# Reading the interface of a minibinder for a RuvB domain

A leucine on one of the target's helices is the landmark of this site, because the first and second helices of the starting binder both rest against it. The target is a Holliday junction DNA helicase RuvB C-terminal domain-containing protein from Spiroplasma, possibly just one domain of it, and the binder has 86 residues. All structures and outcomes here are computed, with no affinity measurements behind them.

Target sequence: MQIYPLGLNSLQLAYLALFNNVNLDKSLSIETICQLLNEERKNLEIHYEPWLIHCGCLTKTTKGRKITIIGKEYINNNIILFRK

Starting binder: MSEERRIELLEFIIDLMASLEREAEETDSEDALRFILNYISMLMRFVDRQDEESPEIRELKRRARRRYDTIEREIREKLREIRAQQ

In silico complex, binder last:
């Protein structure tokens, strides 16, 4: 298991990476995220999203989930920060 | 899931792979390259699960596969070059 900055696990990194080409003002529905990651909604909402929201990387909207500028910078800085 | 939604998600995946290809071109990090390779493989598992219900879905799956194959080849070549320097 790899350790990422802010204590994110690999699924949380994969979650944020979905927003790599998404504008900051656009939302992805939770159903879309579940489909793309092949994960149950309950698992994402209970075990992964609360920490992403607490860290300020993700916010909930009426249309789904939206990445913040903090989350966008996290993606930009951390896709290439994997250590051996 | 409706056909319209499947088309939307497949188009989203193709655009995301194009973005990840640019990231792969810009890094020499072995760990980043391996992450991107695993990630596009996960995306292709979604693509492969979509039944070919229409000509449009069939074409989008073909485009996604071609994009994946190109990115995989480029990443594996970069990884081979990194290994050769060690």
């Amino acid at each position: 298991m790899q350790i990422y900055p802010l204590g994110l696990n690999s699924l949380q990194l994969a979650y944020l990476a979905l927003f790599n080409n998404v504008n900051l003002d656009k939302s992805l529905s939770i159903e879309t995220i579940c489909q793309l990651l092949n994960e149950e909604r309950k698992n994402l909402e209970i075990h992964y999203e609360p920490w992403l929201i607490h860290c300020g990387c993700l916010t909930k909207t009426t249309k789904g989930r939206k990445i913040t500028i903090i989350g966008k910078e996290y993606i930009n800085n951390n896709i290439i920060l994997f250590r051996k | 899931m409706s056909e319209e939604r499947r088309i939307e998600l497949l188009e989203f995946i193709i655009d995301l792979m194009a973005s990840l290809e640019r990231e792969a071109e810009e890094t020499d990090s072995e760990d980043a390259l391996r992450f991107i390779l695993n990630y596009i493989s996960m995306l292709m598992r979604f693509v492969d699960r979509q039944d070919e219900e229409s000509p449009e879905i069939r074409e989008l799956k073909r485009r996604a596969r071609r994009r994946y194959d190109t990115i995989e080849r480029e990443i594996r070549e970069k990884l081979r070059e990194i290994r050769a320097q060690q």

That leucine is the target's Leu36, touched by the binder's Phe12, Ile13 and Phe46. Each candidate makes one or more swaps in the incumbent, the best design so far, and is compared with it.

## Helix 2 and the target's nonpolar face

The first candidate, Y39M in the binder's helix 2, is predicted to boost binding greatly. Tyr39 lies against the target's Ala14 and Ala17 and hydrogen-bonds to the backbone of Ala14 and Leu18. Methionine gives up those bonds, keeps the alanines and packs against Leu18. Elsewhere, binder Phe35 gains target Ala14, while binder Asp15 loses its backbone hydrogen bond with target Asn21. The patch probably suits a nonpolar side chain better than one that must accommodate a hydroxyl. This becomes the incumbent.

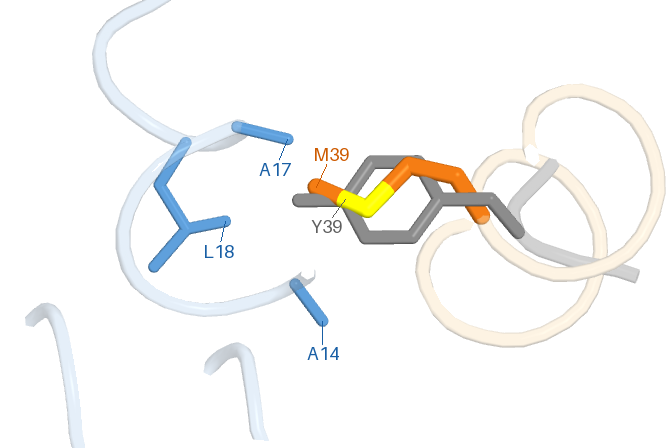
Y39M beside target Ala14, Ala17 and Leu18, with the old side chain gray, the new one orange and the target's residues blue. Only one of the repeated predictions is pictured each time, with dashes for its possible hydrogen bonds; the text goes by what most predictions agree on, which may be fewer bonds.

One turn away, F35I is predicted to diminish binding sharply. Phe35 covers the target's Leu13, Ala14 and Ala17, but with isoleucine the binder has no reliable placement. Alanines leave room above a helix, which a broad ring may fill better than a shorter, branched side chain. Phe35 stays.

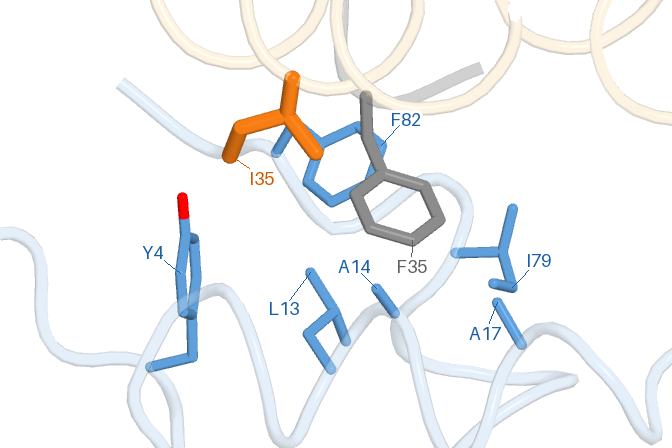
F35I with target Leu13, Ala14, Ala17 and their neighbors.

Further along helix 2, R49Q is expected to diminish binding. Arg49 hydrogen-bonds to the backbone of the target's Gln35 and leans on Asn38, whereas glutamine makes no lasting contact. It can donate hydrogen bonds too, but presumably lacks the reach, and the swap is dropped.

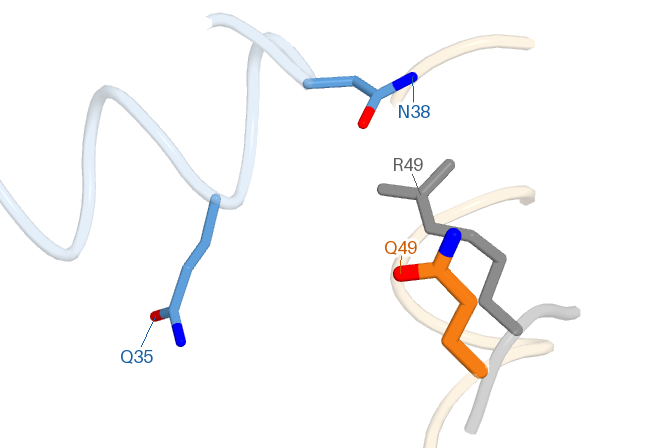
R49Q near target Gln35 and Asn38.

With M42F, also in helix 2, predicted binding diminishes greatly. Both side chains touch the target's Leu37, so the contacts do not explain the loss. A rigid ring may fit less easily here than methionine, which is retained.

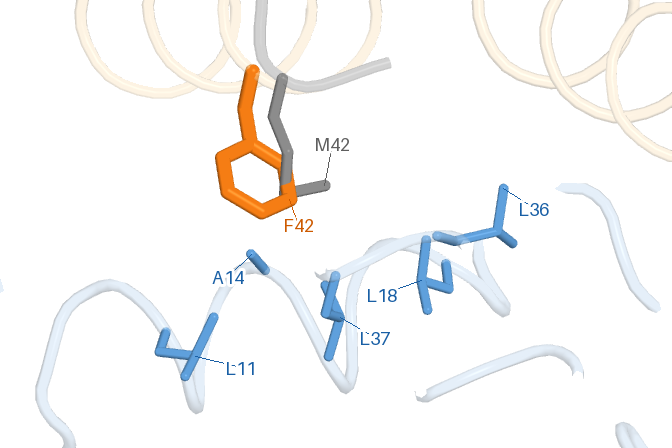
M42F among target Leu11, Ala14, Leu18, Leu36 and Leu37.

## Helix 1 and the rim of the site

L16H, in the binder's helix 1, is predicted to diminish binding severely. Leu16 sits against the target's Leu18 and Asn21, and the histidine candidate finds no dependable pose. A polar ring is probably hard to bury beside that leucine. The incumbent stands.

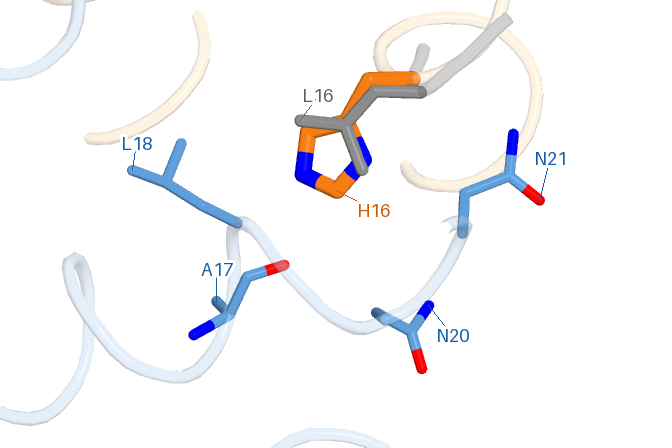
L16H facing target Ala17, Leu18, Asn20 and Asn21.

Near the start of helix 2, D31R is predicted to boost binding. Asp31 has no stable contact with the target, while arginine reaches its Tyr4 and Phe82. Arginine's long chain and flat, charged tip often lie well against aromatic rings, a likely source of the gain. The swap is carried forward.

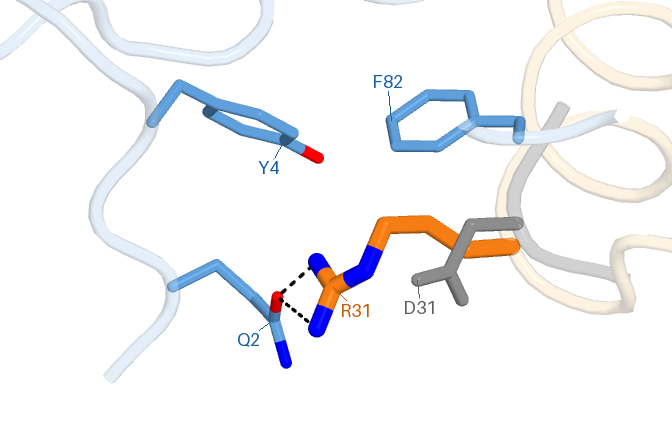
D31R with target Gln2, Tyr4 and Phe82.

The next candidate combines E23V in helix 1 with F35Q and M39L in helix 2, and its predicted binding is greatly diminished. In the incumbent, Glu23 forms a salt bridge with the target's Arg83, while Phe35 and Met39 cover the alanine patch. The candidate has no credible pose. Losing Phe35 is a suspect, given the isoleucine result, but these swaps cannot be judged separately. None is kept.

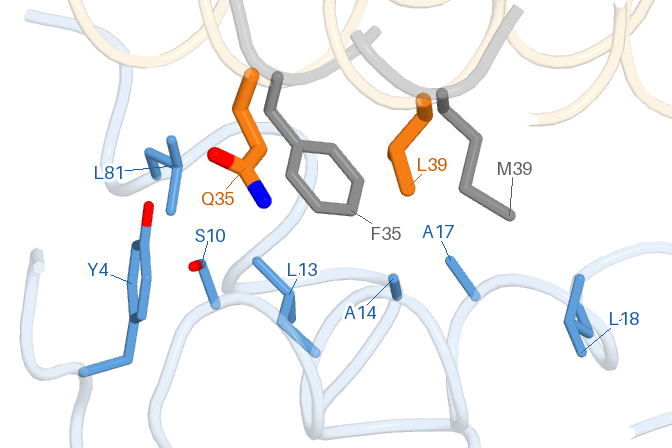
F35Q and M39L over the target's Leu13, Ala14, Ala17 and Leu18.

A single swap, E23S, is predicted to boost binding. The salt bridge to the target's Arg83 disappears, and serine instead hydrogen-bonds to its Asn20 and touches Ile80. A small side chain may let the binder settle more comfortably here, and an exposed salt bridge is often worth little. This is the new incumbent.

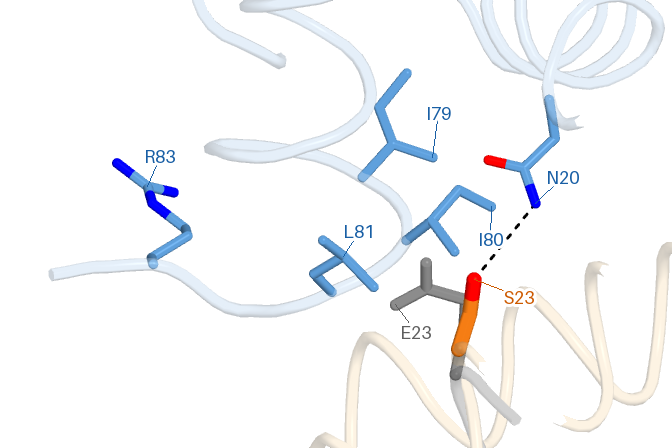
E23S near target Asn20, Ile80 and Arg83.

## The leucine cluster and the connecting loop

Together, D15E in helix 1 and M42L and L43F in helix 2 are predicted to diminish binding. Binder position 15 only brushes the target's Asn21 either way, and position 42 keeps Leu37. Leu43 grazes the target's Leu18 and Leu36, while phenylalanine packs on Leu18. Elsewhere, binder Ser23 loses its bond to target Asn20, and binder Phe46 leaves target Leu36. The interface may have shifted, though no single swap can be blamed. All are discarded.

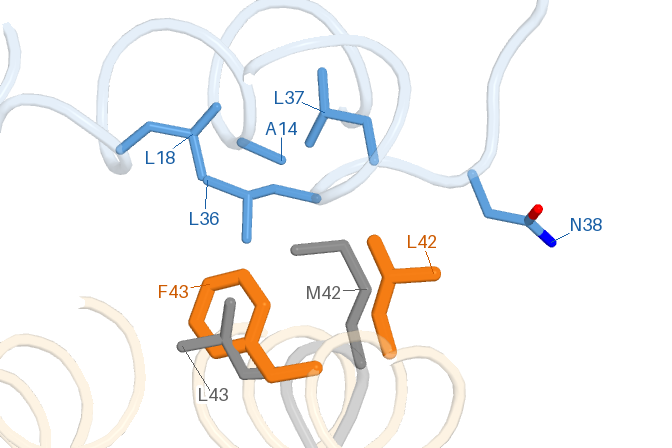
M42L and L43F beside target Leu18, Leu36 and Leu37.

A large drop follows from F12Y, T27S and M42Q, which jointly diminish predicted binding. In helix 1, Tyr12 keeps phenylalanine's contacts with the target's Val22, Leu28 and Leu36 and adds a hydrogen bond to the backbone of Leu18. In the binder's loop, Thr27 packs on target Leu81 and bonds to its backbone, whereas serine only skims Ile80. Binder Gln42 trades packing on Leu37 for a bond to its backbone, and the same Ser23 and Phe46 contacts vanish again. The new hydrogen bonds may not repay the cost of bringing polar groups among leucines. The incumbent remains.

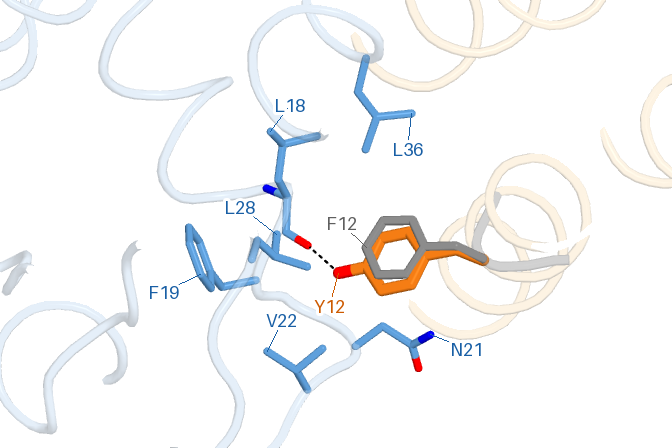
F12Y with target Leu18, Val22, Leu28, Leu36 and nearby residues.

By itself, T27S leaves predicted binding essentially unchanged. Serine loses threonine's hydrogen bond to the target's Leu81 and hardly touches that residue, and binder Ser23 again releases target Asn20. These bonds seem dispensable, which points to F12Y, M42Q or both in the previous loss. The swap is not adopted.

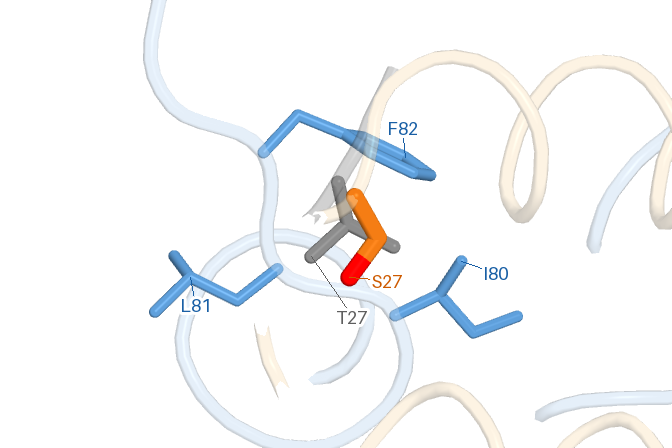
T27S next to target Ile80, Leu81 and Phe82.

## The binder's amino-terminal end

Early in helix 1, R5P is predicted to diminish binding. Arg5 hydrogen-bonds to the target's Ser29 and Thr32, and proline holds on to nothing. Binder Leu9 moves from target Thr32 to Leu36, and binder Arg49 regains its bond to the backbone of target Gln35. Proline cannot donate hydrogen bonds and may also disturb the helix, so either could explain the loss. Arg5 stays.

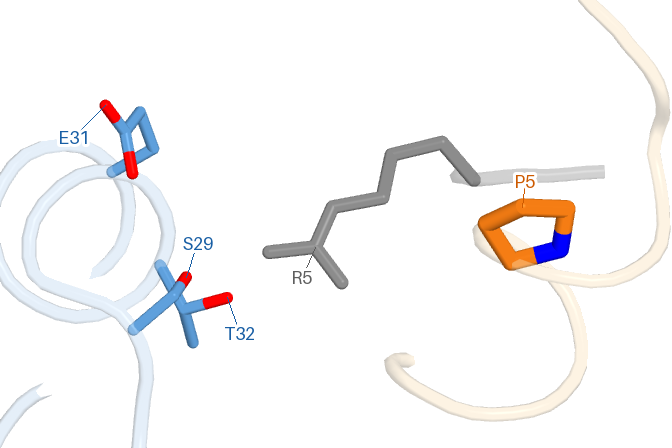
R5P opposite target Ser29, Glu31 and Thr32.

L9F, a turn further on, greatly diminishes expected binding. Leu9 rests on the target's Thr32, while the phenylalanine candidate cannot be placed with confidence. The ring is probably too bulky for this spot, and the swap is dropped.

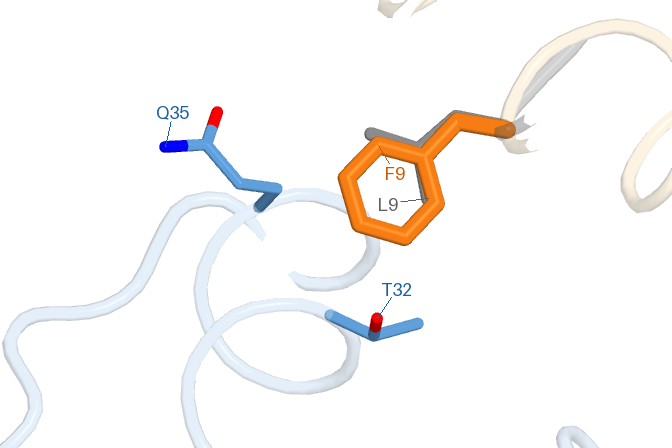
L9F, laid onto the earlier design's pose, near target Thr32 and Gln35.

The combination of L9I, T27S and M39F is predicted to boost binding. Ile9 packs on the target's Gln35 and Leu36 instead of Thr32. Ser27 gives up target Leu81 and just grazes Phe82, and Phe39 keeps methionine's contacts with Ala14, Ala17 and Leu18. Elsewhere, binder Met1 reaches target Gln35, binder Arg5 forms a salt bridge with target Glu31, and binder Arg31 gains target Gln2. The Ser23 bond to Asn20 and the Phe46 contact with Leu36 are lost.

Since T27S alone is neutral, the gain probably comes from L9I, M39F or both. Phe39 also suggests that tyrosine's drawback lies in its hydroxyl, not its ring. The incumbent takes all three swaps.

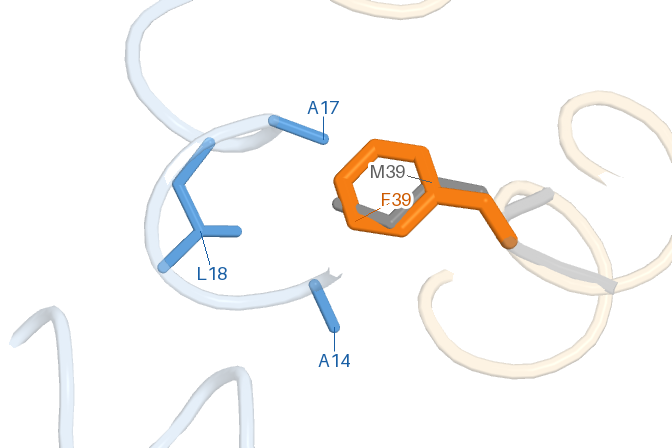
M39F against target Ala14, Ala17 and Leu18.

## Along helices 2 and 3

In helix 2, L43K is predicted to diminish binding. Leu43 only grazes the target's Leu18 and Leu36, whereas lysine packs on Leu36 and bonds to its backbone, and binder Ser23 picks up target Ile80. However, binder Arg5 loses its salt bridge with target Glu31, and binder Arg31 loses target Gln2 and a bond to the backbone of Ile3. A charge among leucines may be costly and may nudge the binder off these rim contacts. Leu43 is kept.

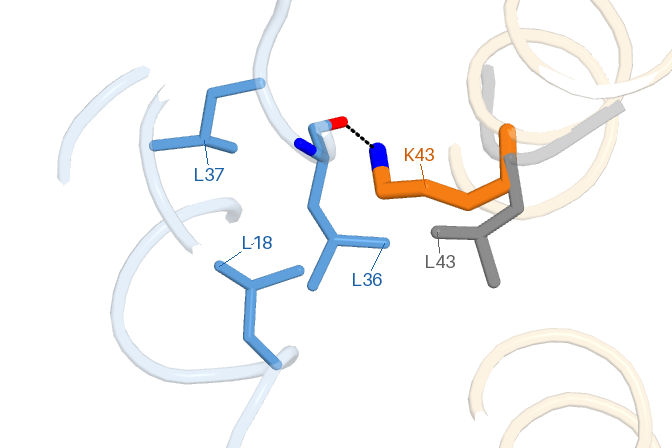
L43K beside target Leu18, Leu36 and Leu37.

E81R, in helix 3, makes no appreciable difference to predicted binding. Neither side chain engages the target, although binder Leu20 gains a contact with target Ile80. The position is probably too remote for its charge to matter, and the incumbent is unchanged.

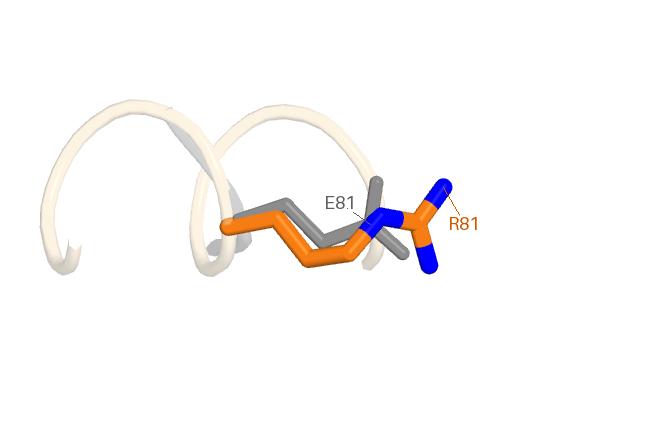
E81R, with no target residue close enough to be drawn.

## What the target wants from a binder

The best design is the candidate that combines L9I, T27S and M39F with the inherited D31R and E23S. It is predicted to bind far better than the starting design, with a confidently modelled interface.

Final binder: MSEERRIEILEFIIDLMASLERSAEESDSERALRFILNFISMLMRFVDRQDEESPEIRELKRRARRRYDTIEREIREKLREIRAQQ

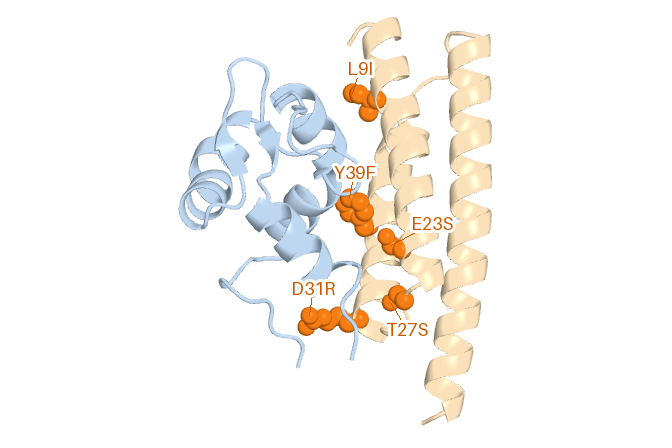
The final complex, target pale blue and binder pale orange, with side chains that differ from the start as orange spheres.

The predictions favor a nonpolar center. Over the target's Leu13, Ala14, Ala17 and Leu18, the binder does best with phenylalanine at 35, phenylalanine or methionine at 39, and leucine at 16. Binder Ile9, Phe12 and Ile13 cover the target's Leu36, and flexible Met42 suits its Leu37.

At the rim, the predictions favor long arginines: binder Arg5 toward the target's Ser29, Glu31 and Thr32, Arg31 toward its Gln2 and Tyr4, and Arg49 toward the backbone of its Gln35. Binder position 23 prefers small serine to glutamate, while 27 and 81 tolerate the swaps tried.

The predictions argue against phenylalanine at 9 or 42, isoleucine at 35, proline at 5 and glutamine at 49. They also disfavor polar groups in the nonpolar center, such as His16, Tyr39 or Lys43, even when these make hydrogen bonds of their own.